The surface we are looking at is a stretch of beta strands, flanked by loops and helices, on a DUF7848 domain-containing protein from Streptomyces. It mixes exposed hydrophobic side chains with several acids, and one helical edge carries positive charge. Our binder is an antibody Fv.

Here is the target sequence: MPARSVWRFVNYTISHVSEAGVTWEIFCATFGCADSHIADRDKKCSEWAMRHTAKTDHELFRRACTDHARVTVSSLPTESPSAMPLDRA

And here is the starting antibody: VH: EVQLQQSGAELVKAGASVKLSCPASGLTFTSPEMHWVKQRPEQGLEWIGRINPRNGNTKFDPKFQGKATITADTSSNTAYLQLSSLTSEDTAVYYCAREKDAGFAYWGQGTTLTVSS VL: DIQMTQSSSSFSVSLGDRVTITCKATEDIFDSLAWYQQKPGSAPRLLISGASTLQTGVPSRFSGSGSGKDYTLSITSLQTEDVATYYCQQTEESPYTFGGGTKLEIK

Predicted structure:
């Protein structure tokens, strides 16, 4: 006889981690140039890149924008009994 | 807690080399680049250089070129500072730091290096 | 390279004072300036980035201002825990140079 199992619905919420903010980075893509800049706004990085070009004649840059997310898990009953359970303690 | 746990104090003879470590742990909201900063008691803070661990690219203050080497081991999430041909001028506290939003938001506790003659 | 000058190496101050620490760059740094507090035996603590952005957990009595080559850190009501050395740093262009530091001392 198979054992009965008890399961619970698990709700996941994903949200932006506001205390980490958004980080903007820009990297000179010219070979051998290791210069880069980091700022809290895209415009600051773009302006830095233009100043870097004025100084060096380097023209190609790689941009990165980074934020963070938090997943919050709740083991309370779900609003839908058909929700697929992930885990039960 | 502390995300940058630097290696312990070093006492090293002049002329030798030393390699200081900065393992990073825990979740960080920072650029992956690791910076190194020197502090002598009477000279304040001096930026040595940085490494981008993604590609190994480094940048140094010209004053430290030939003196300092910065490396990283991505498998252990650790950056290293190697100082060569040690002299009394190299006696200092050395910090590793990580940048967030154009500021060094996270610092190791510092490693004291003493160079003896 | 961009040099950073803090004109005063120390200030004698009283509790409750408004204190202003200045930092001058040799070139325009376009607000790419950080302020740090350091107490003896401890690593520096970031107070302000981007010339005026107060870091999380830093008391609101600290503020940063300035532009171009000239920047200031202000403390509006000095507390005993504010006795420390303060450094500016430019992050516009490597090498990311620091100012020489300004030490606050209570009268």
């Amino acid at each position: 006889m198979p054992a009965r199992s008890v399961w619970r619905f698990v709700n996941y919420t994903i949200s932006h981690v506001s205390e980490a903010g958004v980080t903007w980075e820009i990297f000179c893509a010219t070979f051998g140039c290791a210069d880069s800049h980091i700022a809290d706004r895209d415009k600051k990085c773009s302006e830095w890149a233009m100043r870097h070009t004025a100084k060096t004649d380097h023209e190609l840059f790689r941009r990165a924008c980074t934020d963070h997310a938090r997943v919050t898990v709740s083991s309370l009953p779900t609003e839908s009994p058909s929700a697929m359970p992930l885990d039960r303690a | 807690e502390v995300q940058l746990q630097q290696s312990g104090a070093e006492l090293v003879k002049a002329g030798a080399s030393v390699k200081l470590s900065c393992p990073a742990s825990g979740l960080t909201f920072t650029s992956p680049e690791m910076h190194w900063v020197k502090q002598r008691p009477e000279q304040g803070l001096e930026w040595i250089g940085r490494i981008n661990p993604r590609n190994g690219n480094t940048k140094f203050d010209p004053k430290f070129q030939g003196k300092a080497t910065i490396t990283a081991d991505t498998s252990s999430n650790t950056a290293y500072l190697q100082l060569s041909s040690l002299t009394s001028e190299d006696t200092a506290v050395y910090y590793c730091a990580r940048e967030k939003d154009a500021g060094f938001a996270y610092w190791g506790q510092g490693t004291t290096l003493t160079v003896s003659s | 390279d961009i040099q950073m000058t803090q004109s005063s190496s120390s200030f004698s101050v009283s509790l409750g004072d408004r204190v202003t620490i200045t930092c001058k760059a040799t070139e325009d740094i376009f607000d790419s300036l950080a302020w740090y507090q350091q107490k003896p035996g401890s690593a520096p603590r970031l107070l302000i980035s981007g010339a005026s952005t107060l870091q999380t957990g830093v008391p609101s009595r600290f503020s940063g201002s300035g532009s171009g080559k000239d920047y200031t850190l202000s403390i509006t009501s000095l507390q005993t825990e504010d006795v420390a050395t303060y450094y500016c740093q430019q992050t516009e262009e490597s090498p990311y140079t620091f100012g020489g530091g300004t030490k606050l001392e209570i009268k």

Every structure and change in binding that follows comes from computation; nothing is measured at the bench. Numbering runs sequentially along each chain. Antibody residues are labelled VH or VL, and unlabelled ones belong to the target. Each design is built on, and compared with, the best so far, which we call the template.

## Design 1

We begin with VH Glu99Pro and VL Phe30Tyr. The glutamate, in CDR-H3, lies against Ile38, and the phenylalanine, in CDR-L1, against Arg51. The pair comes out ahead in the prediction and becomes the template. Both contacts persist, and VH Glu33 gains a hydrogen bond to Ser36. Proline plausibly suits a hydrophobic neighbor better than an acid does, though either replacement could be responsible.

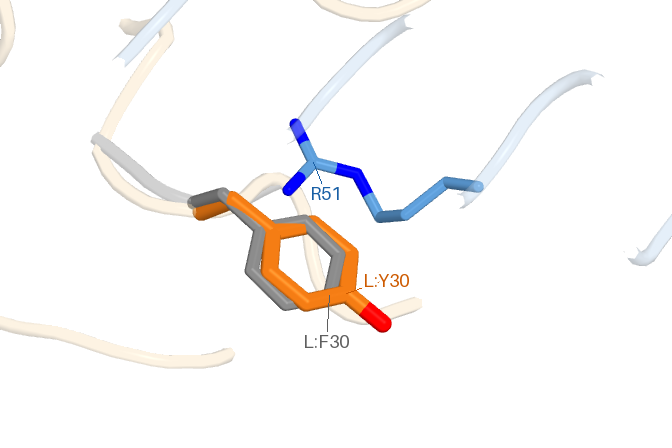
VL Phe30Tyr beside Arg51, with the old side chain gray, the new one orange and the target blue. The close-ups each come from a single predicted structure, whose polar contacts are dashed; the text follows the consensus of the predictions, so the two can differ.

## Design 2

VH Phe29Ser removes a ring touching Val17, Ala20 and His68, while VL Tyr30Phe restores the original residue at Arg51. Predicted binding is about unchanged, so the template stays. Serine only grazes His68, but VH Thr30 picks up Thr23, Thr66 and Asp67, perhaps compensating.

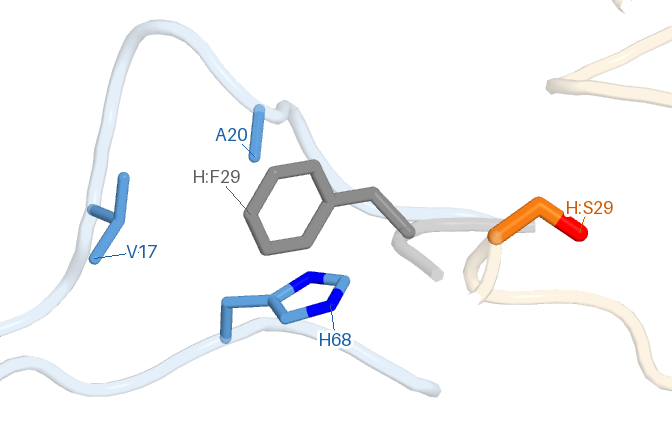
VH Phe29Ser with Val17, Ala20 and His68.

## Design 3

Next, VH Ser31Gly removes a hydrogen-bond partner of Glu25, and VH Asn52Asp puts a charge at the fringe of Phe27. The calculation is essentially indifferent, and we keep the template. A new salt bridge from the aspartate to Arg62 may offset the missing bond.

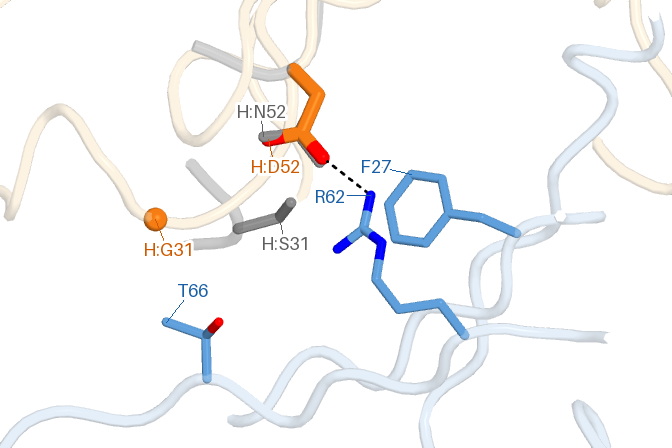
VH Ser31Gly and Asn52Asp near Phe27, Arg62 and Thr66, with the old binder laid onto the new pose.

## Design 4

Now take VH Pro32Ala, VH Ala105Leu and VL Tyr96Phe. The proline brushes Glu25, the alanine has no lasting contact, and the tyrosine hydrogen-bonds to the Ser36 backbone. This set is strongly disfavored by the calculation. No reliable pose emerges, so the lost hydroxyl is only one suspect.

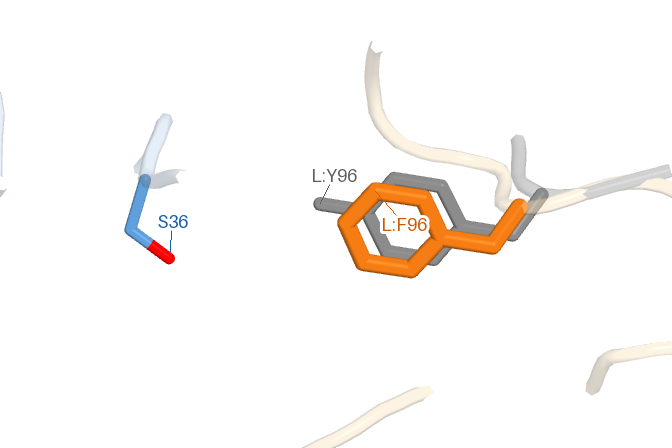
VL Tyr96Phe beside Ser36.

## Design 5

VH Lys100His changes a residue that bonds to the Glu19 backbone and rests on Ala20; VL Tyr30Gln takes the ring off Arg51. Together they are expected to reduce affinity sharply. The antibody cannot be placed with confidence, and either the lysine's reach or the ring's surface may be missed.

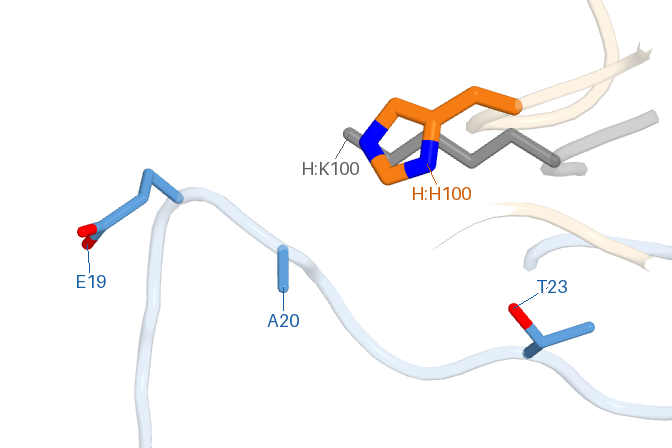
VH Lys100His with Glu19, Ala20 and Thr23.

## Design 6

Here VH Pro99Ile, at Ile38, joins VL Tyr96His, at Ser36, and VL Glu92Val. That glutamate forms a salt bridge with Arg51 and bonds through its backbone to Trp48. The design falls far behind in the prediction, without a dependable pose. Valine cannot pair with arginine, which may contribute.

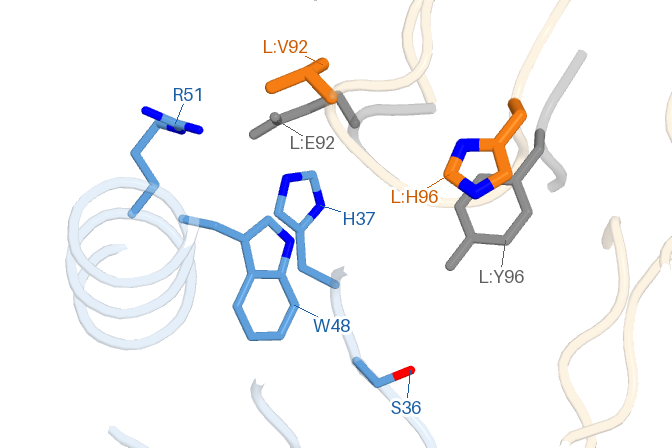
VL Glu92Val and Tyr96His with Ser36, His37, Trp48 and Arg51.

## Design 7

VH Ser31Gly again gives up its bond to Glu25, now alongside VH Asp101Tyr, whose aspartate sits against Asp40. The combination is predicted to impair binding. Tyrosine adds contacts with Gly21 and Val22, but VH Phe29 leaves Ala20 and His68, and VH Glu33 loses Ser36. The losses seem to outweigh the extra packing.

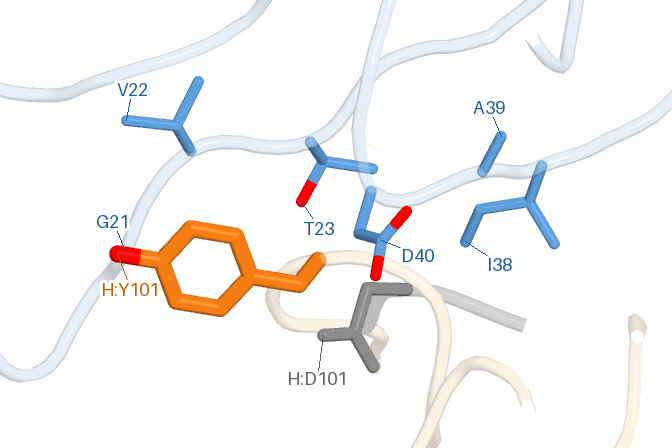
VH Asp101Tyr near Gly21, Val22 and Asp40.

## Design 8

VH Phe29Val shrinks the side chain facing Val17, Ala20 and His68, and VL Tyr30Gln returns at Arg51. They are predicted to destabilize the complex severely, leaving its geometry uncertain. Since serine is tolerated at VH 29 in design 2, suspicion leans toward the glutamine.

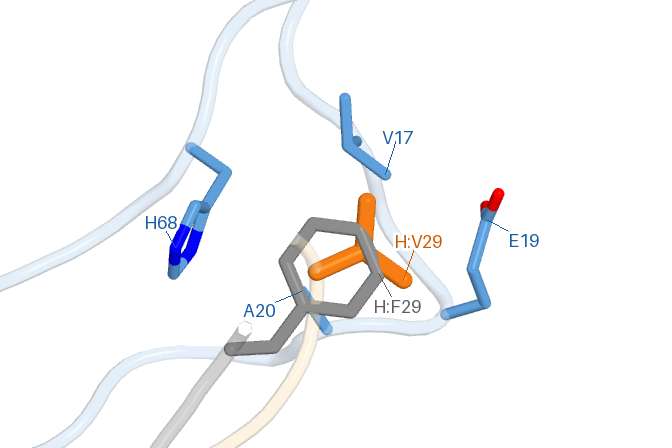
VH Phe29Val with Val17, Glu19, Ala20 and His68.

## Design 9

Consider VH Arg50Val, VH Asn52Gln and VH Lys100Glu. The arginine bonds to Ser36 and the Ala34 backbone, the asparagine skims Phe27, and the lysine meets Glu19 and Ala20. The calculation disfavors the trio. Glutamine takes over the Ala34 bond, but valine hardly reaches the target and glutamate disengages, possibly repelled by Glu19.

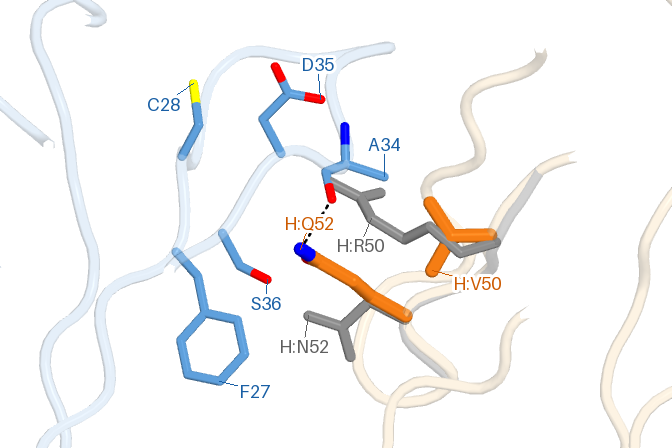
VH Asn52Gln and Arg50Val near Phe27, Ala34 and Ser36, with the old binder laid onto the new pose.

## Design 10

VH Phe29Ser again removes the ring from Val17, Ala20 and His68. With it come VH Glu33His, replacing an acid that bonds to Ser36 close to Glu25, and VH Asp101Phe, replacing the acid against Asp40. This design is expected to enhance affinity, and all three replacements enter the template.

Histidine now hydrogen-bonds to Glu25 and lies against Phe27, while phenylalanine covers Gly21. The serine lets go, but VH Leu27 reaches His68 and VH Thr30 bonds to Thr23. Relief of acid-to-acid repulsion is a likely contributor, even as VL loses hydrogen bonds to Ser36 and His37.

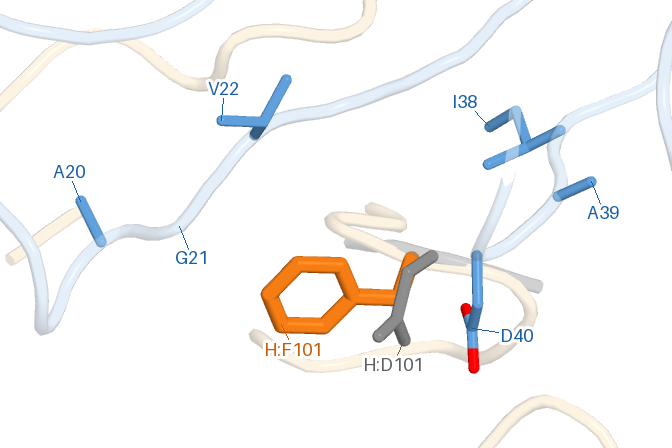
VH Asp101Phe near Gly21, Ile38 and Asp40.

## Design 11

VH Leu27Ser shortens the residue now touching His68, and VL Glu92Gln neutralizes the partner of Arg51. The prediction puts this pair far behind, with no trustworthy pose. Glutamine nearly preserves glutamate's shape, so charge may be what matters, although losing the leucine could also explain it.

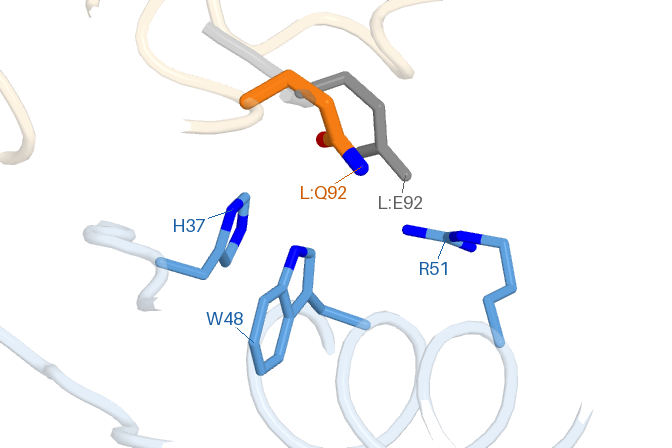
VL Glu92Gln with His37, Trp48 and Arg51.

## Design 12

We turn to VH Pro99Gly at Ile38, VL Glu92Pro at Trp48 and Arg51, and VL Tyr96Trp, whose tyrosine now just grazes Ser36. A large drop in affinity is expected. No convincing arrangement appears; besides removing the salt bridge, these replacements may reshape both CDR3 loops.

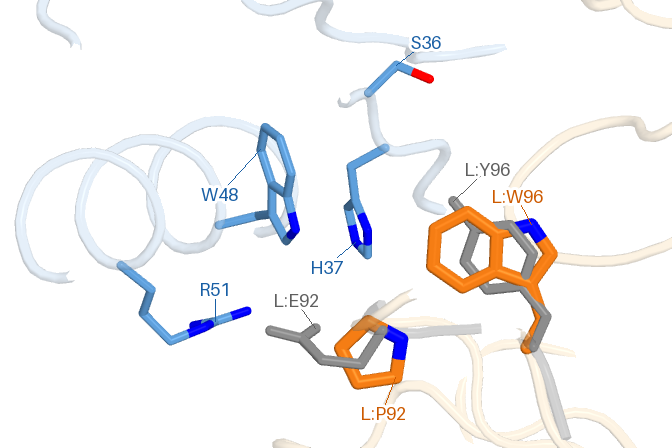
VL Glu92Pro and Tyr96Trp near Ser36, Trp48 and Arg51, with the variant laid onto the earlier design's pose.

## Design 13

VH Thr30Asn alters a residue that bonds to Thr23 and touches Thr66, Asp67 and His68. VL Ser49Val removes a framework hydroxyl bonded to Asp40. The result comes out behind in the prediction. Asparagine finds no stable partner, valine scarcely meets Asp40, and VH Ala102 loses its backbone bond to that acid. Small hydroxyl side chains appear to fit these sites better.

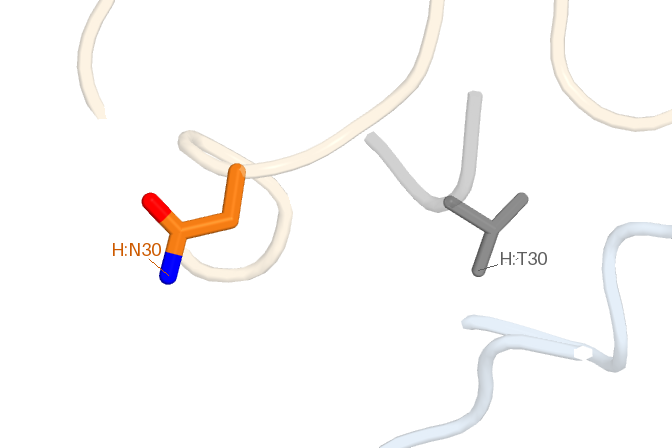
VH Thr30Asn, with the old binder laid onto the new pose and no target residue near enough to draw.

## Design 14

VH Pro53Leu and VL Ser94Ile enlarge two residues with no consistent target contact. They are predicted to improve binding, and both join the template. Leucine stays off the target and isoleucine only brushes Asp35, so their own contacts explain little. The effect may be indirect: VH Lys59 gains a bond to the Cys33 backbone, VL Ser32 bonds to His37, and VL Asp31 settles against Lys44.

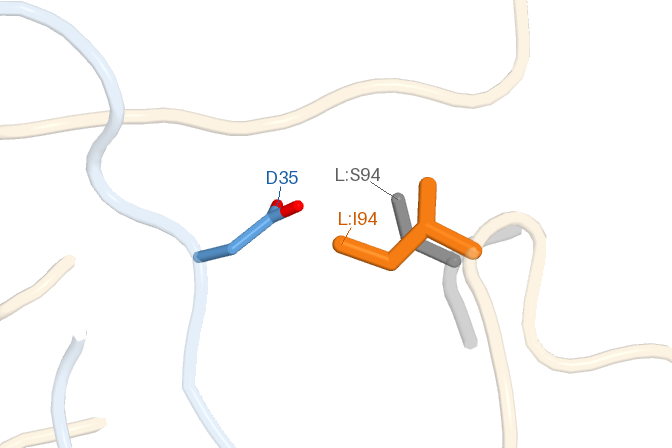
VL Ser94Ile beside Asp35.

## Design 15

Next come VH His33Tyr at Glu25 and Phe27, VH Phe101Arg at Gly21, and VH Ala102Asn, where the backbone bonds to Asp40. The calculation strongly disfavors them. Tyrosine keeps Phe27 but bonds to Ser36, arginine reaches Ala20 and Thr23, and asparagine rests on Ile38 and Ala39. These contacts apparently cannot make up for the bonds lost to Glu25 and Asp40.

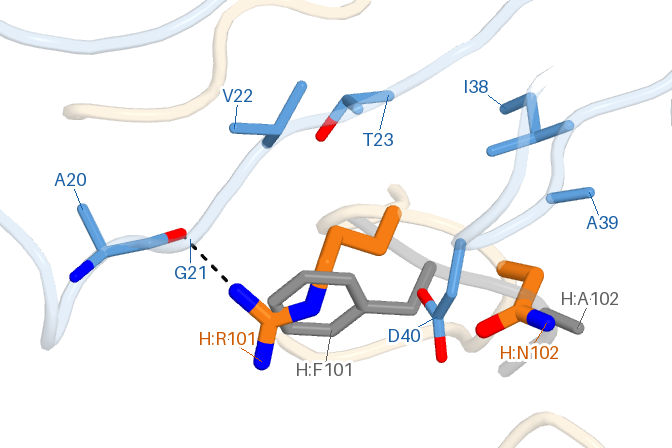
VH Phe101Arg and Ala102Asn near Ala20, Thr23, Ile38, Ala39 and Asp40.

## Design 16

VH Pro32Ser changes a residue now resting on Phe27, while VL Asp31Asn and VL Glu93Gly remove acids paired with Lys44 and Lys55. This is predicted to destabilize the complex. Both salt bridges vanish, serine makes only glancing contact, and VH His33 loses Glu25. Poorer charge matching is probably part of the cost.

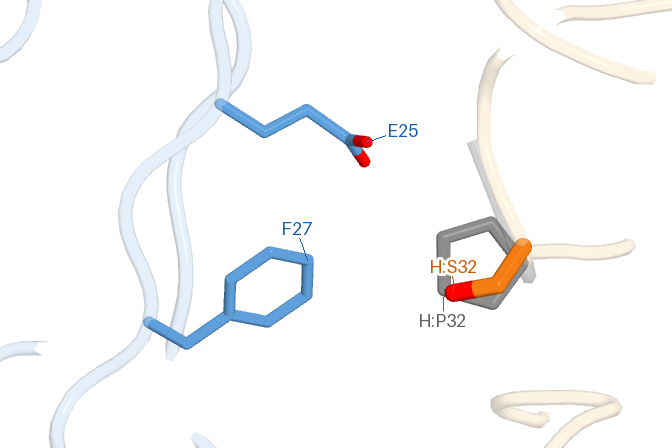
VH Pro32Ser with Glu25 and Phe27.

## Design 17

VL Tyr30Gln, at Arg51, is paired with VL Ser49Arg, at the hydrogen bond to Asp40. We get a design expected to reduce affinity. Glutamine still touches Arg51 and the new arginine forms a salt bridge with Asp40, yet neighboring VL contacts with Lys44, His37 and Asp40 disappear. The arginine's bulk or the missing ring could be responsible.

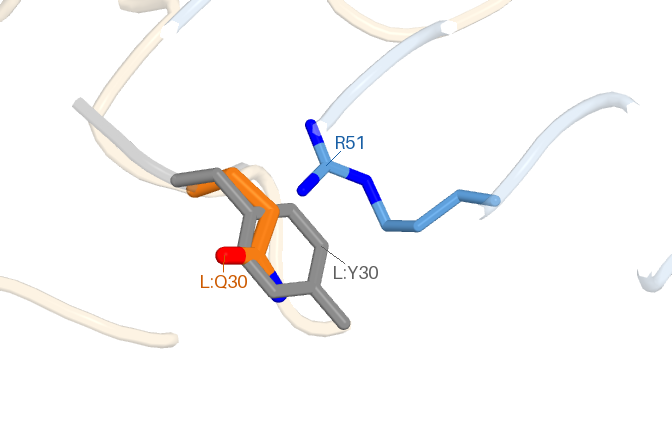
VL Tyr30Gln beside Arg51.

## Design 18

VH Pro32Asn revisits the Phe27 contact, and VH Lys100Phe replaces a lysine now bonded to the Ala20 backbone. The pair is predicted to impair binding. Phenylalanine lies against Ala20 and His68 but cannot donate that bond. Asparagine disengages, and VH His33 loses Glu25 and Phe27, suggesting, as in design 16, that proline positions its neighbor.

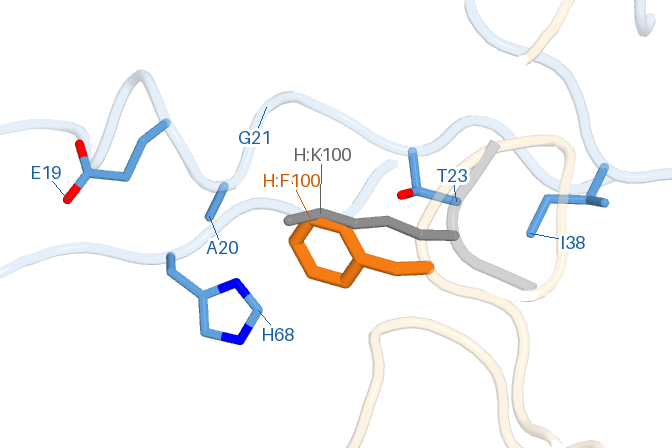
VH Lys100Phe near Ala20, Thr23 and His68.

## What the target asks for

The best overall is design 14, far ahead of the start in the prediction, with a moderately confident modelled interface. It carries VH Phe29Ser, Glu33His, Pro53Leu, Glu99Pro and Asp101Phe, plus VL Phe30Tyr and Ser94Ile.

Its sequence is: VH: EVQLQQSGAELVKAGASVKLSCPASGLTSTSPHMHWVKQRPEQGLEWIGRINLRNGNTKFDPKFQGKATITADTSSNTAYLQLSSLTSEDTAVYYCARPKFAGFAYWGQGTTLTVSS VL: DIQMTQSSSSFSVSLGDRVTITCKATEDIYDSLAWYQQKPGSAPRLLISGASTLQTGVPSRFSGSGSGKDYTLSITSLQTEDVATYYCQQTEEIPYTFGGGTKLEIK

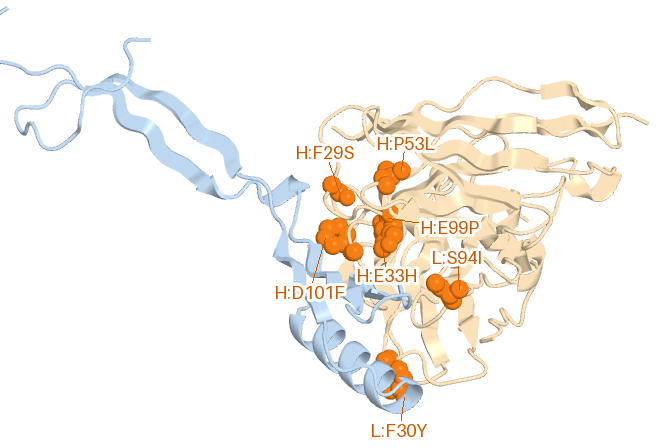
The whole complex, with the target pale blue, the binder pale orange and side chains that differ from the start as orange spheres.

Because replacements always come in groups, our lessons about single positions are inferences. Over the strands, the predictions favor hydrogen-bond donors and compact packing: VH Thr30 at Thr23, VH Ser31 and VH His33 at Glu25, and prolines at VH 32 and 99 against Phe27 and Ile38. Nearby, they favor long basic side chains at VH 50, 59 and 100 reaching the target's backbone, phenylalanine at VH 101 over Gly21, and a small hydroxyl at VL 49 for Asp40.

Along the basic helix, the predictions favor acids at VL 31, 92 and 93, facing Lys44, Arg51 and Lys55, and an aromatic ring at VL 30. They argue against removing those acids or that ring, placing acids beside the target's own, and trading established hydrogen bonds for bulk.